# Minibinder mutations against the sensory/regulatory protein RpfC

The target was the sensory/regulatory protein RpfC from Bacteroidota.

Target sequence: MKATTPARLKRVLLIDDNEIDNFINERIITSTNFSEECTVKTSADAAVDYLKGVGSNTEVLPQLIFLDLNMPGKDGFAFLEIFNTLEKGIRDFCRVVVLSSSISPEDINRASAHPNVIKYLNKPLAEKYLEAIEL

Starting binder: HLSPEARELLEQFREGLQRLAEARNGDRELLRRFVRALRDFMKRVAERRFPDGDDVERFEEALPEAKDAFMRAIQ

This is the structural model for those sequences.
């Protein structure tokens, strides 16, 4: 029996309204051993509710959030603004990677200016992009 | 034939198969499991998105053919 290498992360959160992308990206994340668990939320509001429900409990908080910018209603920038209002324990623990189809320099600059955003990636997610993420 | 909406969903399925194959370089057994899982997921998506049972049925009939053609092409 082959020994299993522990995943790099314990929990990540995907925030994207595209359910097909979420299904595929979740499997890429877990199959590449990037994270043991992957939680999916399809709206900014659902993601905020999830994070509030966890609170500052770092044992169950996601270490990394993959955030799509283009969502109906509250978009990814709206999520980032609401994220700034969450408990300090959440804001200090969770890091954000933007995963978006936008190549707009304005979107890149705006997202990258947020203190929790550590990287901006273009869709589609690929193993090489995960390897490049440093925490 | 498939409605424009169902054709678009089928194309998303084909694109998803390609992404899964690229992500699982060399592990054909894991790829086969992921492809089956995506097919089953796409059936559930169609059932939610298309209120017309004929569109759902035609889409679900197209999925196995698209999956099998893809799997043959990447041998």
């Amino acid at each position: 029996m082959k020994a299993t290498t522990p995943a790099r992360l314990k929990r990540v959160l995907l925030i994207d309204d595209n359910e097909i992308d979420n299904f595929i990206n979740e499997r890429i994340i877990t199959s590449t051993n990037f994270s043991e668990e992957c939680t999916v939320k399809t709206s900014a509001d659902a993601a905020v509710d999830y994070l509030k429900g966890v609170g500052s409990n770092t044992e169950v908080l996601p270490q990394l959030i993959f955030l799509d910018l283009n969502m109906p209603g509250k978009d990814g920038f709206a999520f980032l603004e609401i994220f700034n209002t969450l408990e300090k324990g959440i804001r200090d623990f969770c890091r954000v990677v933007v995963l978006s189809s936008s190549i707009s320099p304005e979107d890149i600059n705006r997202a990258s200016a947020h203190p929790n955003v550590i990287k901006y990636l273009n869709k589609p997610l690929a193993e090489k992009y995960l390897e490049a993420i440093e925490l | 034939h498939l409605s424009p909406e169902a054709r678009e969903l089928l194309e998303q399925f084909r694109e998803g198969l390609q992404r899964l194959a690229e992500a699982r370089n060399g592990d054909r057994e894991l790829l086969r499991r992921f492809v089956r899982a995506l097919r089953d997921f796409m059936k559930r998506v169609a059932e939610r998105r298309f209120p017309d049972g004929d569109d759902v049925e035609r889409f679900e009939e197209a999925l196995p053919e698209a999956k099998d053609a893809f799997m043959r092409a990447i041998q």

All structures and effects on binding were a prediction model's presumably reasonable guesses, not measurements.

## His24 and Ile49

The first candidate put histidine in place of binder Arg24, which had hydrogen-bonded to the backbone of target Ser31, and isoleucine in place of Arg49, which had formed a salt bridge with target Glu19. Predicted affinity fell sharply, so the starting design remained the template. No reliable pose emerged, though isoleucine could not have kept the salt bridge.

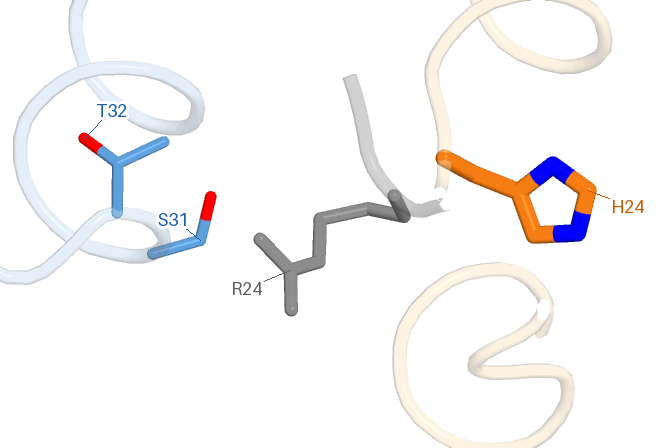
Histidine in place of Arg24, overlaid on the template pose near target Ser31 and Thr32, with the old side chain gray, the new orange and target residues blue. Here and below, any dashes link polar atoms that lie close in one sampled model; the description keeps to bonds found in a majority of the models.

## Gly37 and Trp45

Glycine went in place of binder Ala37 and tryptophan in place of Val45, which had touched target Phe23 and Glu19, respectively. The modelled interface deteriorated badly. The binder's placement became uncertain; glycine may have loosened the second helix, or tryptophan crowded the target.

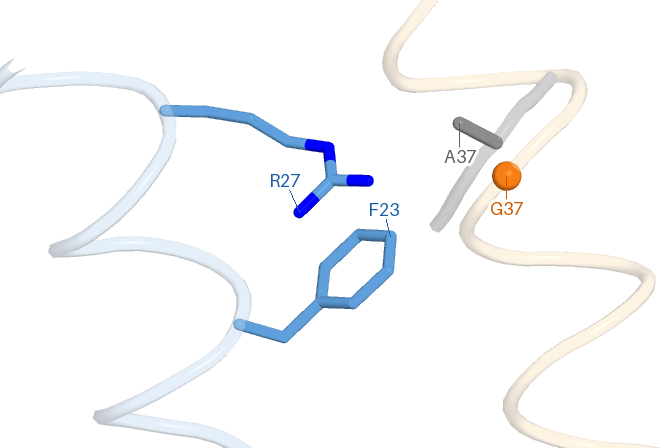
Glycine in place of Ala37, overlaid on the template pose near target Phe23 and Arg27.

## Ala22 and Glu45

This candidate had alanine in place of binder Glu22, which lacked a steady contact, and glutamate in place of Val45, which lay against target Glu19. The pair was predicted to weaken binding greatly. Ala22 stayed uninvolved, while Glu45 put a negative charge beside target Glu19 and binder Arg49 lost its salt bridge, suggesting repulsion.

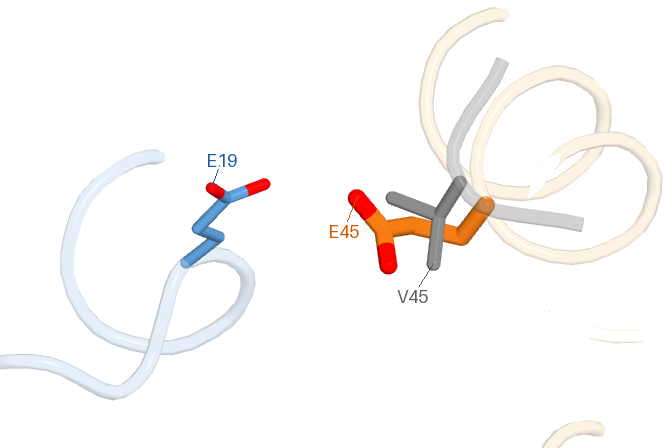
Glutamate in place of Val45, beside target Glu19.

## Leu16 and Gln24

Leucine went in place of binder Gly16, which had grazed target Ile24, and glutamine in place of Arg24, the partner of target Ser31. Predicted affinity dropped steeply. Leucine may have lacked room, but no dependable pose supported an explanation.

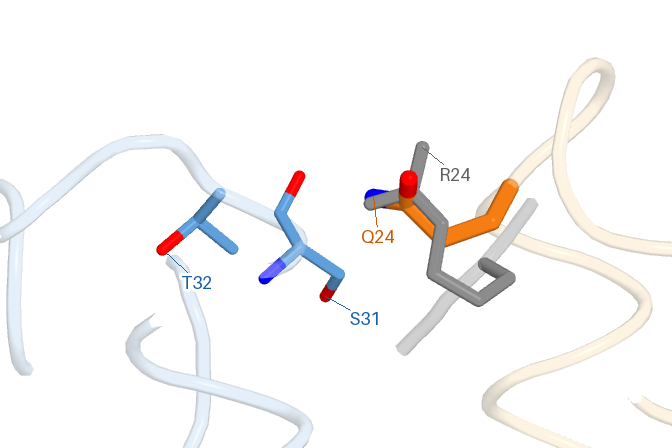
Glutamine in place of Arg24, near target Ser31 and Thr32.

## Phe19 and Val42

Binder Arg19 had formed a salt bridge with target Asp21, hydrogen-bonded to Asn25 and touched Ile24 and Pro124; binder Met42 had touched target Ile20. Phenylalanine in place of Arg19, with valine in place of Met42, was predicted to be very harmful. Phe19 met target Ile24, Lys123 and Pro124, and Val42 still reached Ile20, while binder Val45 left target Glu19. The ring probably could not compensate for arginine's polar bonds.

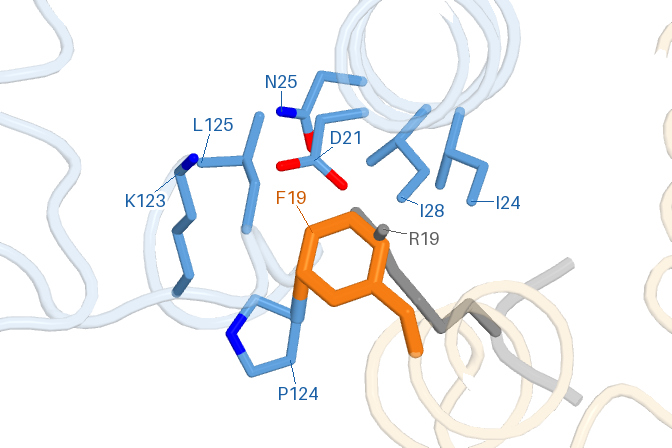
Phenylalanine in place of Arg19, among target Asp21, Ile24, Asn25, Lys123 and Pro124.

## His38 and Gln42

Histidine went in place of binder Leu38, which had rested on target Phe23 and Ile24, and glutamine in place of Met42, which had covered target Ile20. The modelled interface deteriorated severely. No trustworthy pose remained, plausibly because polar side chains suited this hydrophobic patch poorly.

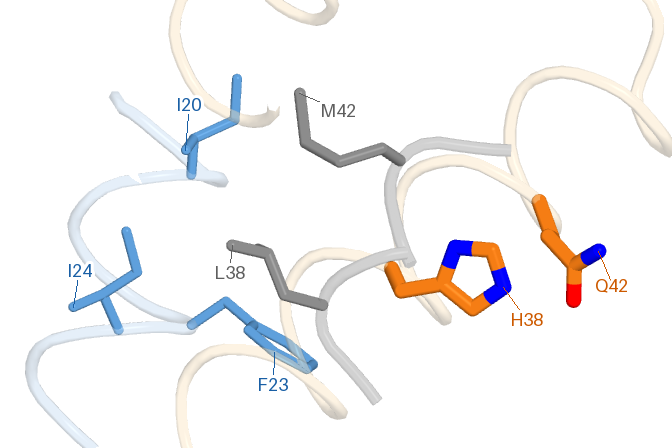
Histidine and glutamine in place of Leu38 and Met42, overlaid on the template pose near target Ile20, Phe23 and Ile24.

## Ser34 and Phe37

The mutations were serine in place of binder Phe34, which had touched target Arg27 and Ser31, and phenylalanine in place of Ala37, which adjoined target Phe23. A large decrease in predicted affinity followed. Without a credible pose, lost packing at position 34 could not be distinguished from crowding at 37.

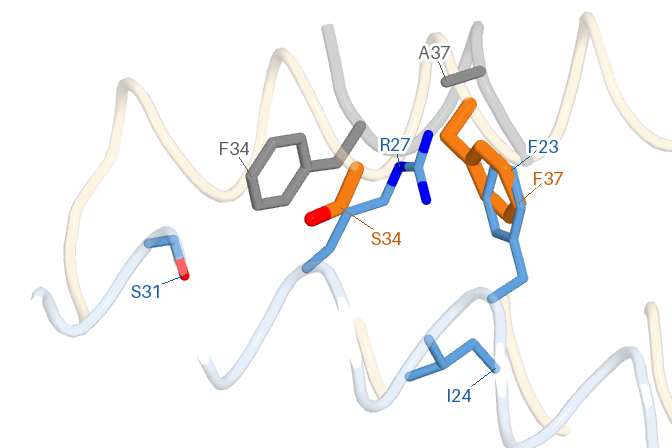
Serine and phenylalanine in place of Phe34 and Ala37, overlaid on the template pose near target Phe23, Arg27 and Ser31.

## Phe20 and Asp34

Phenylalanine went in place of binder Leu20, which had touched target Ile24, and aspartate in place of Phe34, which had lain against target Arg27 and Ser31. Predicted affinity rose, and this candidate became the template. Phe20 spanned target Ile24, Arg27 and Ile28, and Asp34 formed a salt bridge with Arg27, although binder Arg24 now sat near that same positive charge. Broader packing, charge pairing or both could explain the gain.

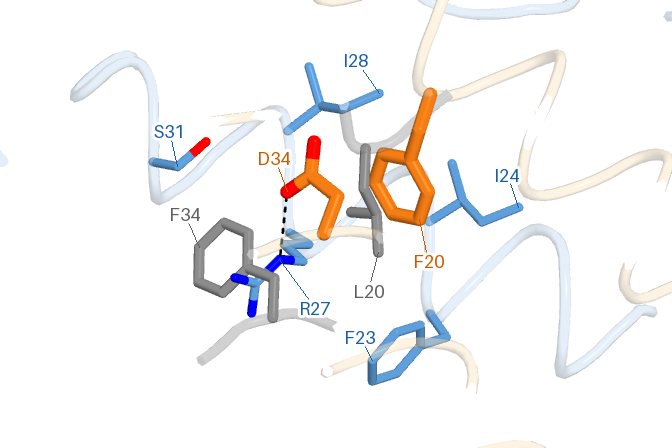
Phenylalanine and aspartate in place of Leu20 and Phe34, with target Ile24, Arg27, Ile28 and Ser31.

## Leu24 and Phe38

Binder Arg24 had hydrogen-bonded to target Ser31 near Arg27, and binder Leu38 had touched target Phe23. With leucine in place of Arg24 and phenylalanine in place of Leu38, the modelled interface improved, and both were kept. Leu24 rested on target Ser31, and Phe38 covered target Ile20, Phe23 and Ile24.

Elsewhere, target Phe23 exchanged its contact with binder Ala37 for one with Phe20, and binder Asp34 hydrogen-bonded to target Ser31. Fuller hydrophobic coverage may have helped, as may removing a repulsive charge, though binder Arg33 now approached target Arg27.

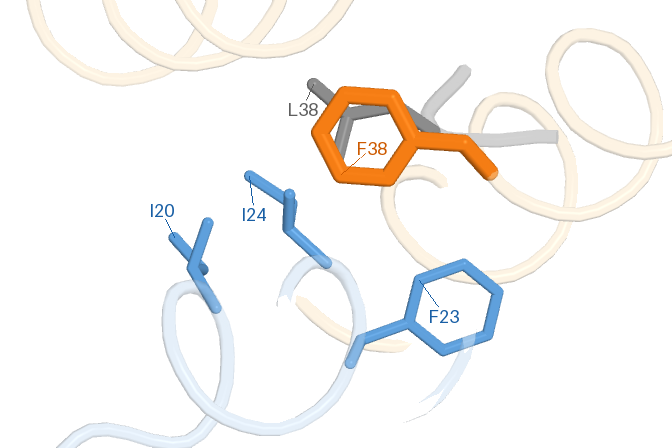
Phenylalanine in place of Leu38, with target Ile20, Phe23 and Ile24.

## Tyr20 and Asn22

Tyrosine went in place of binder Phe20, which had contacted target Phe23, Ile24, Arg27 and Ile28, and asparagine in place of Glu22, which had brushed target Glu127. The pair was predicted to be harmless but no improvement, and the template stayed. Tyr20 kept all those contacts except Phe23, and Asn22 made no lasting one, so either ring seemed adequate.

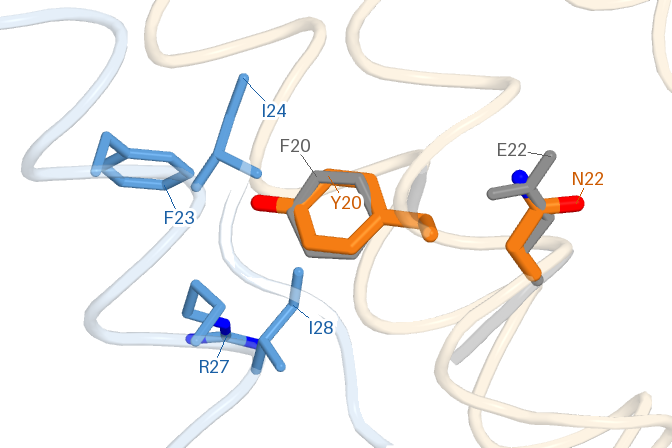
Tyrosine and asparagine in place of Phe20 and Glu22, with target Phe23, Ile24, Arg27 and Ile28.

## Val30 and Phe48

This candidate carried valine in place of binder Leu30, which had touched target Ser31, and phenylalanine in place of Arg48, a salt-bridge partner of target Glu19. Predicted affinity fell far below the template's. The pose was unresolved, but the missing charge pair was a plausible cause.

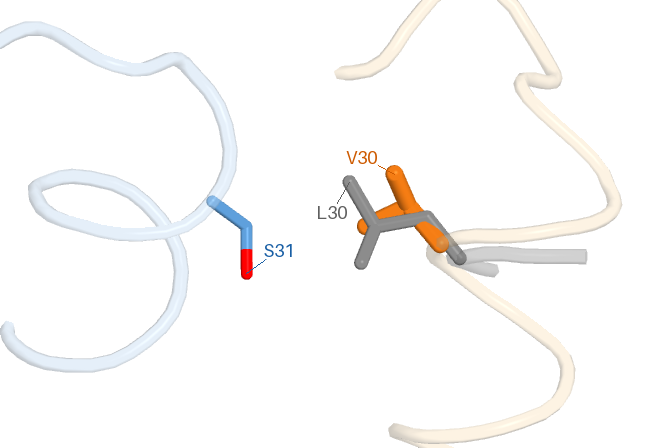
Valine in place of Leu30, overlaid on the template pose near target Ser31.

## Thr30 and Leu41

Threonine went in place of binder Leu30, beside target Ser31, and leucine in place of Phe41, which had covered target Glu19, Ile20 and Phe23. Together they were predicted to weaken binding. Thr30 only skimmed Ser31 and Leu41 retained just Phe23, which binder Ala37 touched again. The smaller side chains probably covered too little surface.

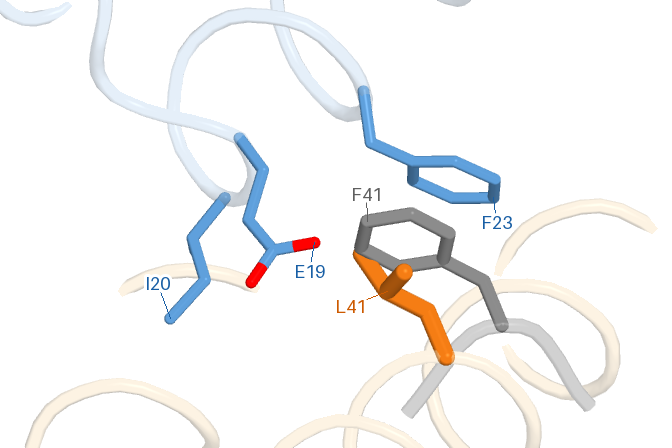
Leucine in place of Phe41, with target Glu19, Ile20 and Phe23.

## Arg41 and Tyr49

Binder Phe41 had lain across target Glu19, Ile20 and Phe23, and binder Arg49 had paired with that glutamate. Arginine in place of Phe41 and tyrosine in place of Arg49 were predicted to be strongly harmful. No convincing pose formed, perhaps because both aromatic packing and an existing salt bridge were removed.

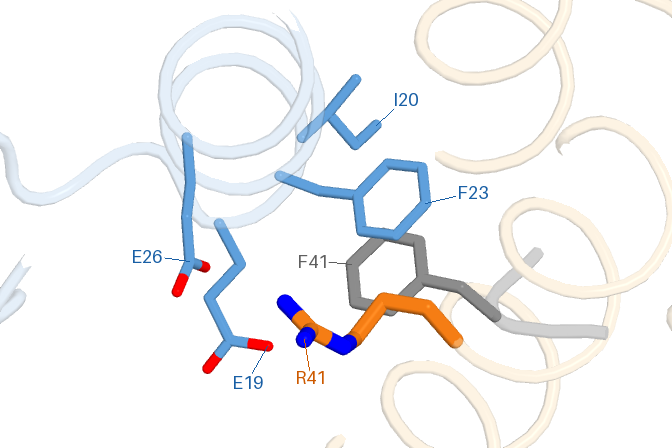
Arginine in place of Phe41, with target Glu19, Ile20, Phe23 and Glu26.

## Gly23 and Glu34

Glycine went in place of binder Ala23, which had touched target Ile28, and glutamate in place of Asp34, which had bonded to target Arg27 and Ser31. Predicted affinity increased, making this the template. Gly23 formed a backbone-to-backbone hydrogen bond with target Glu127, while Glu34 lost the Ser31 bond but lay along Arg27 and kept the salt bridge. Glycine may have allowed a closer approach and glutamate added packing; neither was tested alone.

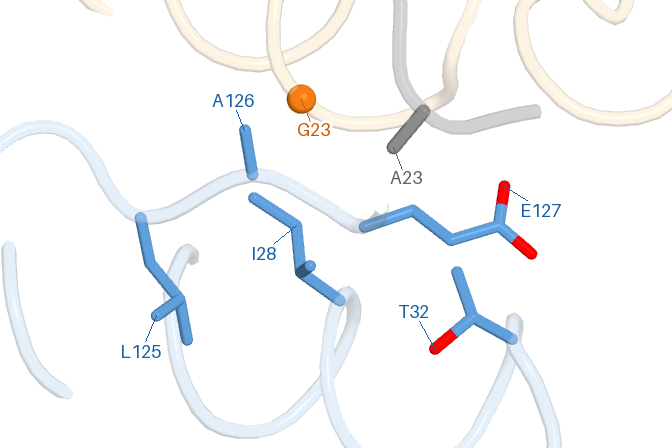
Glycine in place of Ala23, near target Ile28, Ala126 and Glu127.

## Leu41 and Lys49

Leucine went in place of binder Phe41, which had spanned target Glu19, Ile20 and Phe23, and lysine in place of Arg49, the partner of that glutamate. The modelled interface deteriorated markedly. Leu41 missed target Ile20, and Lys49 held no stable contact, suggesting that positive charge alone did not reproduce arginine's reach and geometry.

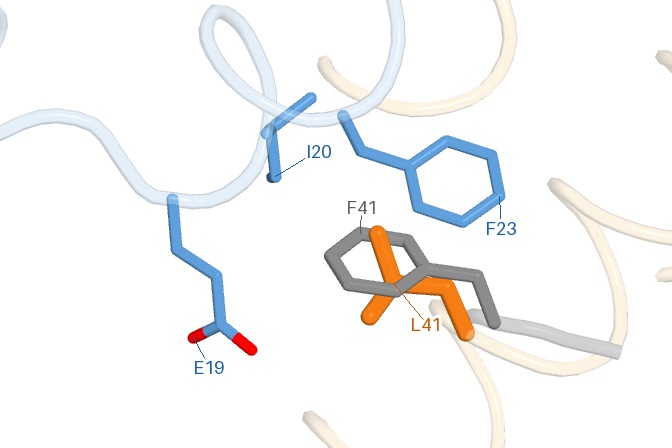
Leucine in place of Phe41, beside target Glu19, Ile20 and Phe23.

## Ser23 and Lys24

The mutations were serine in place of binder Gly23, which had bonded to target Glu127, and lysine in place of Leu24, which by now touched target Ile28. Predicted affinity decreased, and neither was kept. Ser23 touched Ile28 without the Glu127 bond, Lys24 hydrogen-bonded to target Ser31, and binder Phe20 lost Ile28. Those losses apparently outweighed new hydrogen bonds, including those from binder Arg19 to target Asn25 and the Leu125 backbone.

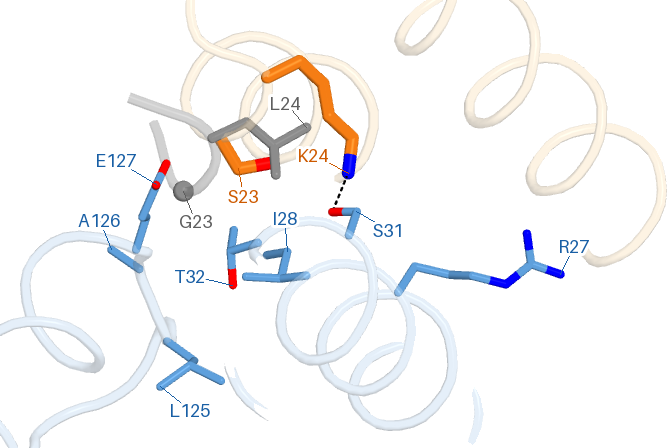
Serine and lysine in place of Gly23 and Leu24, near target Ile28, Ser31 and Glu127.

## The resulting design and the target's preferences

Best design: HLSPEARELLEQFREGLQRFAEGLNGDRELLRREVRAFRDFMKRVAERRFPDGDDVERFEEALPEAKDAFMRAIQ

This binder carried Phe20, Gly23, Leu24, Glu34 and Phe38. Its interface was modelled with confidence and was greatly improved over the start.

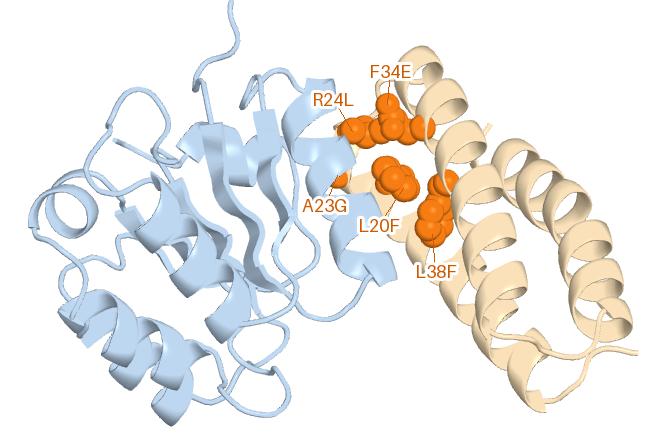
The final complex, with the target pale blue, the binder pale orange and side chains differing from the start as orange spheres.

The predictions favored a hydrophobic center over target Ile20, Phe23, Ile24 and Ile28, supplied by aromatic rings at binder positions 20, 38 and 41 and flanked by Gln12, Leu24 and Met42. Around it they favored complementary charges: binder Arg19 for target Asp21, an acidic residue at binder position 34 for target Arg27, and binder Arg48 and Arg49 for target Glu19. Glycine at binder position 23 appeared to suit the backbone of target Glu127.

They disfavored candidates that replaced those three arginines, shrank binder Phe41 or Leu30, put polar groups into the hydrophobic center, or set an acid beside target Glu19. Because mutations always came in pairs, each single-position preference remained an inference.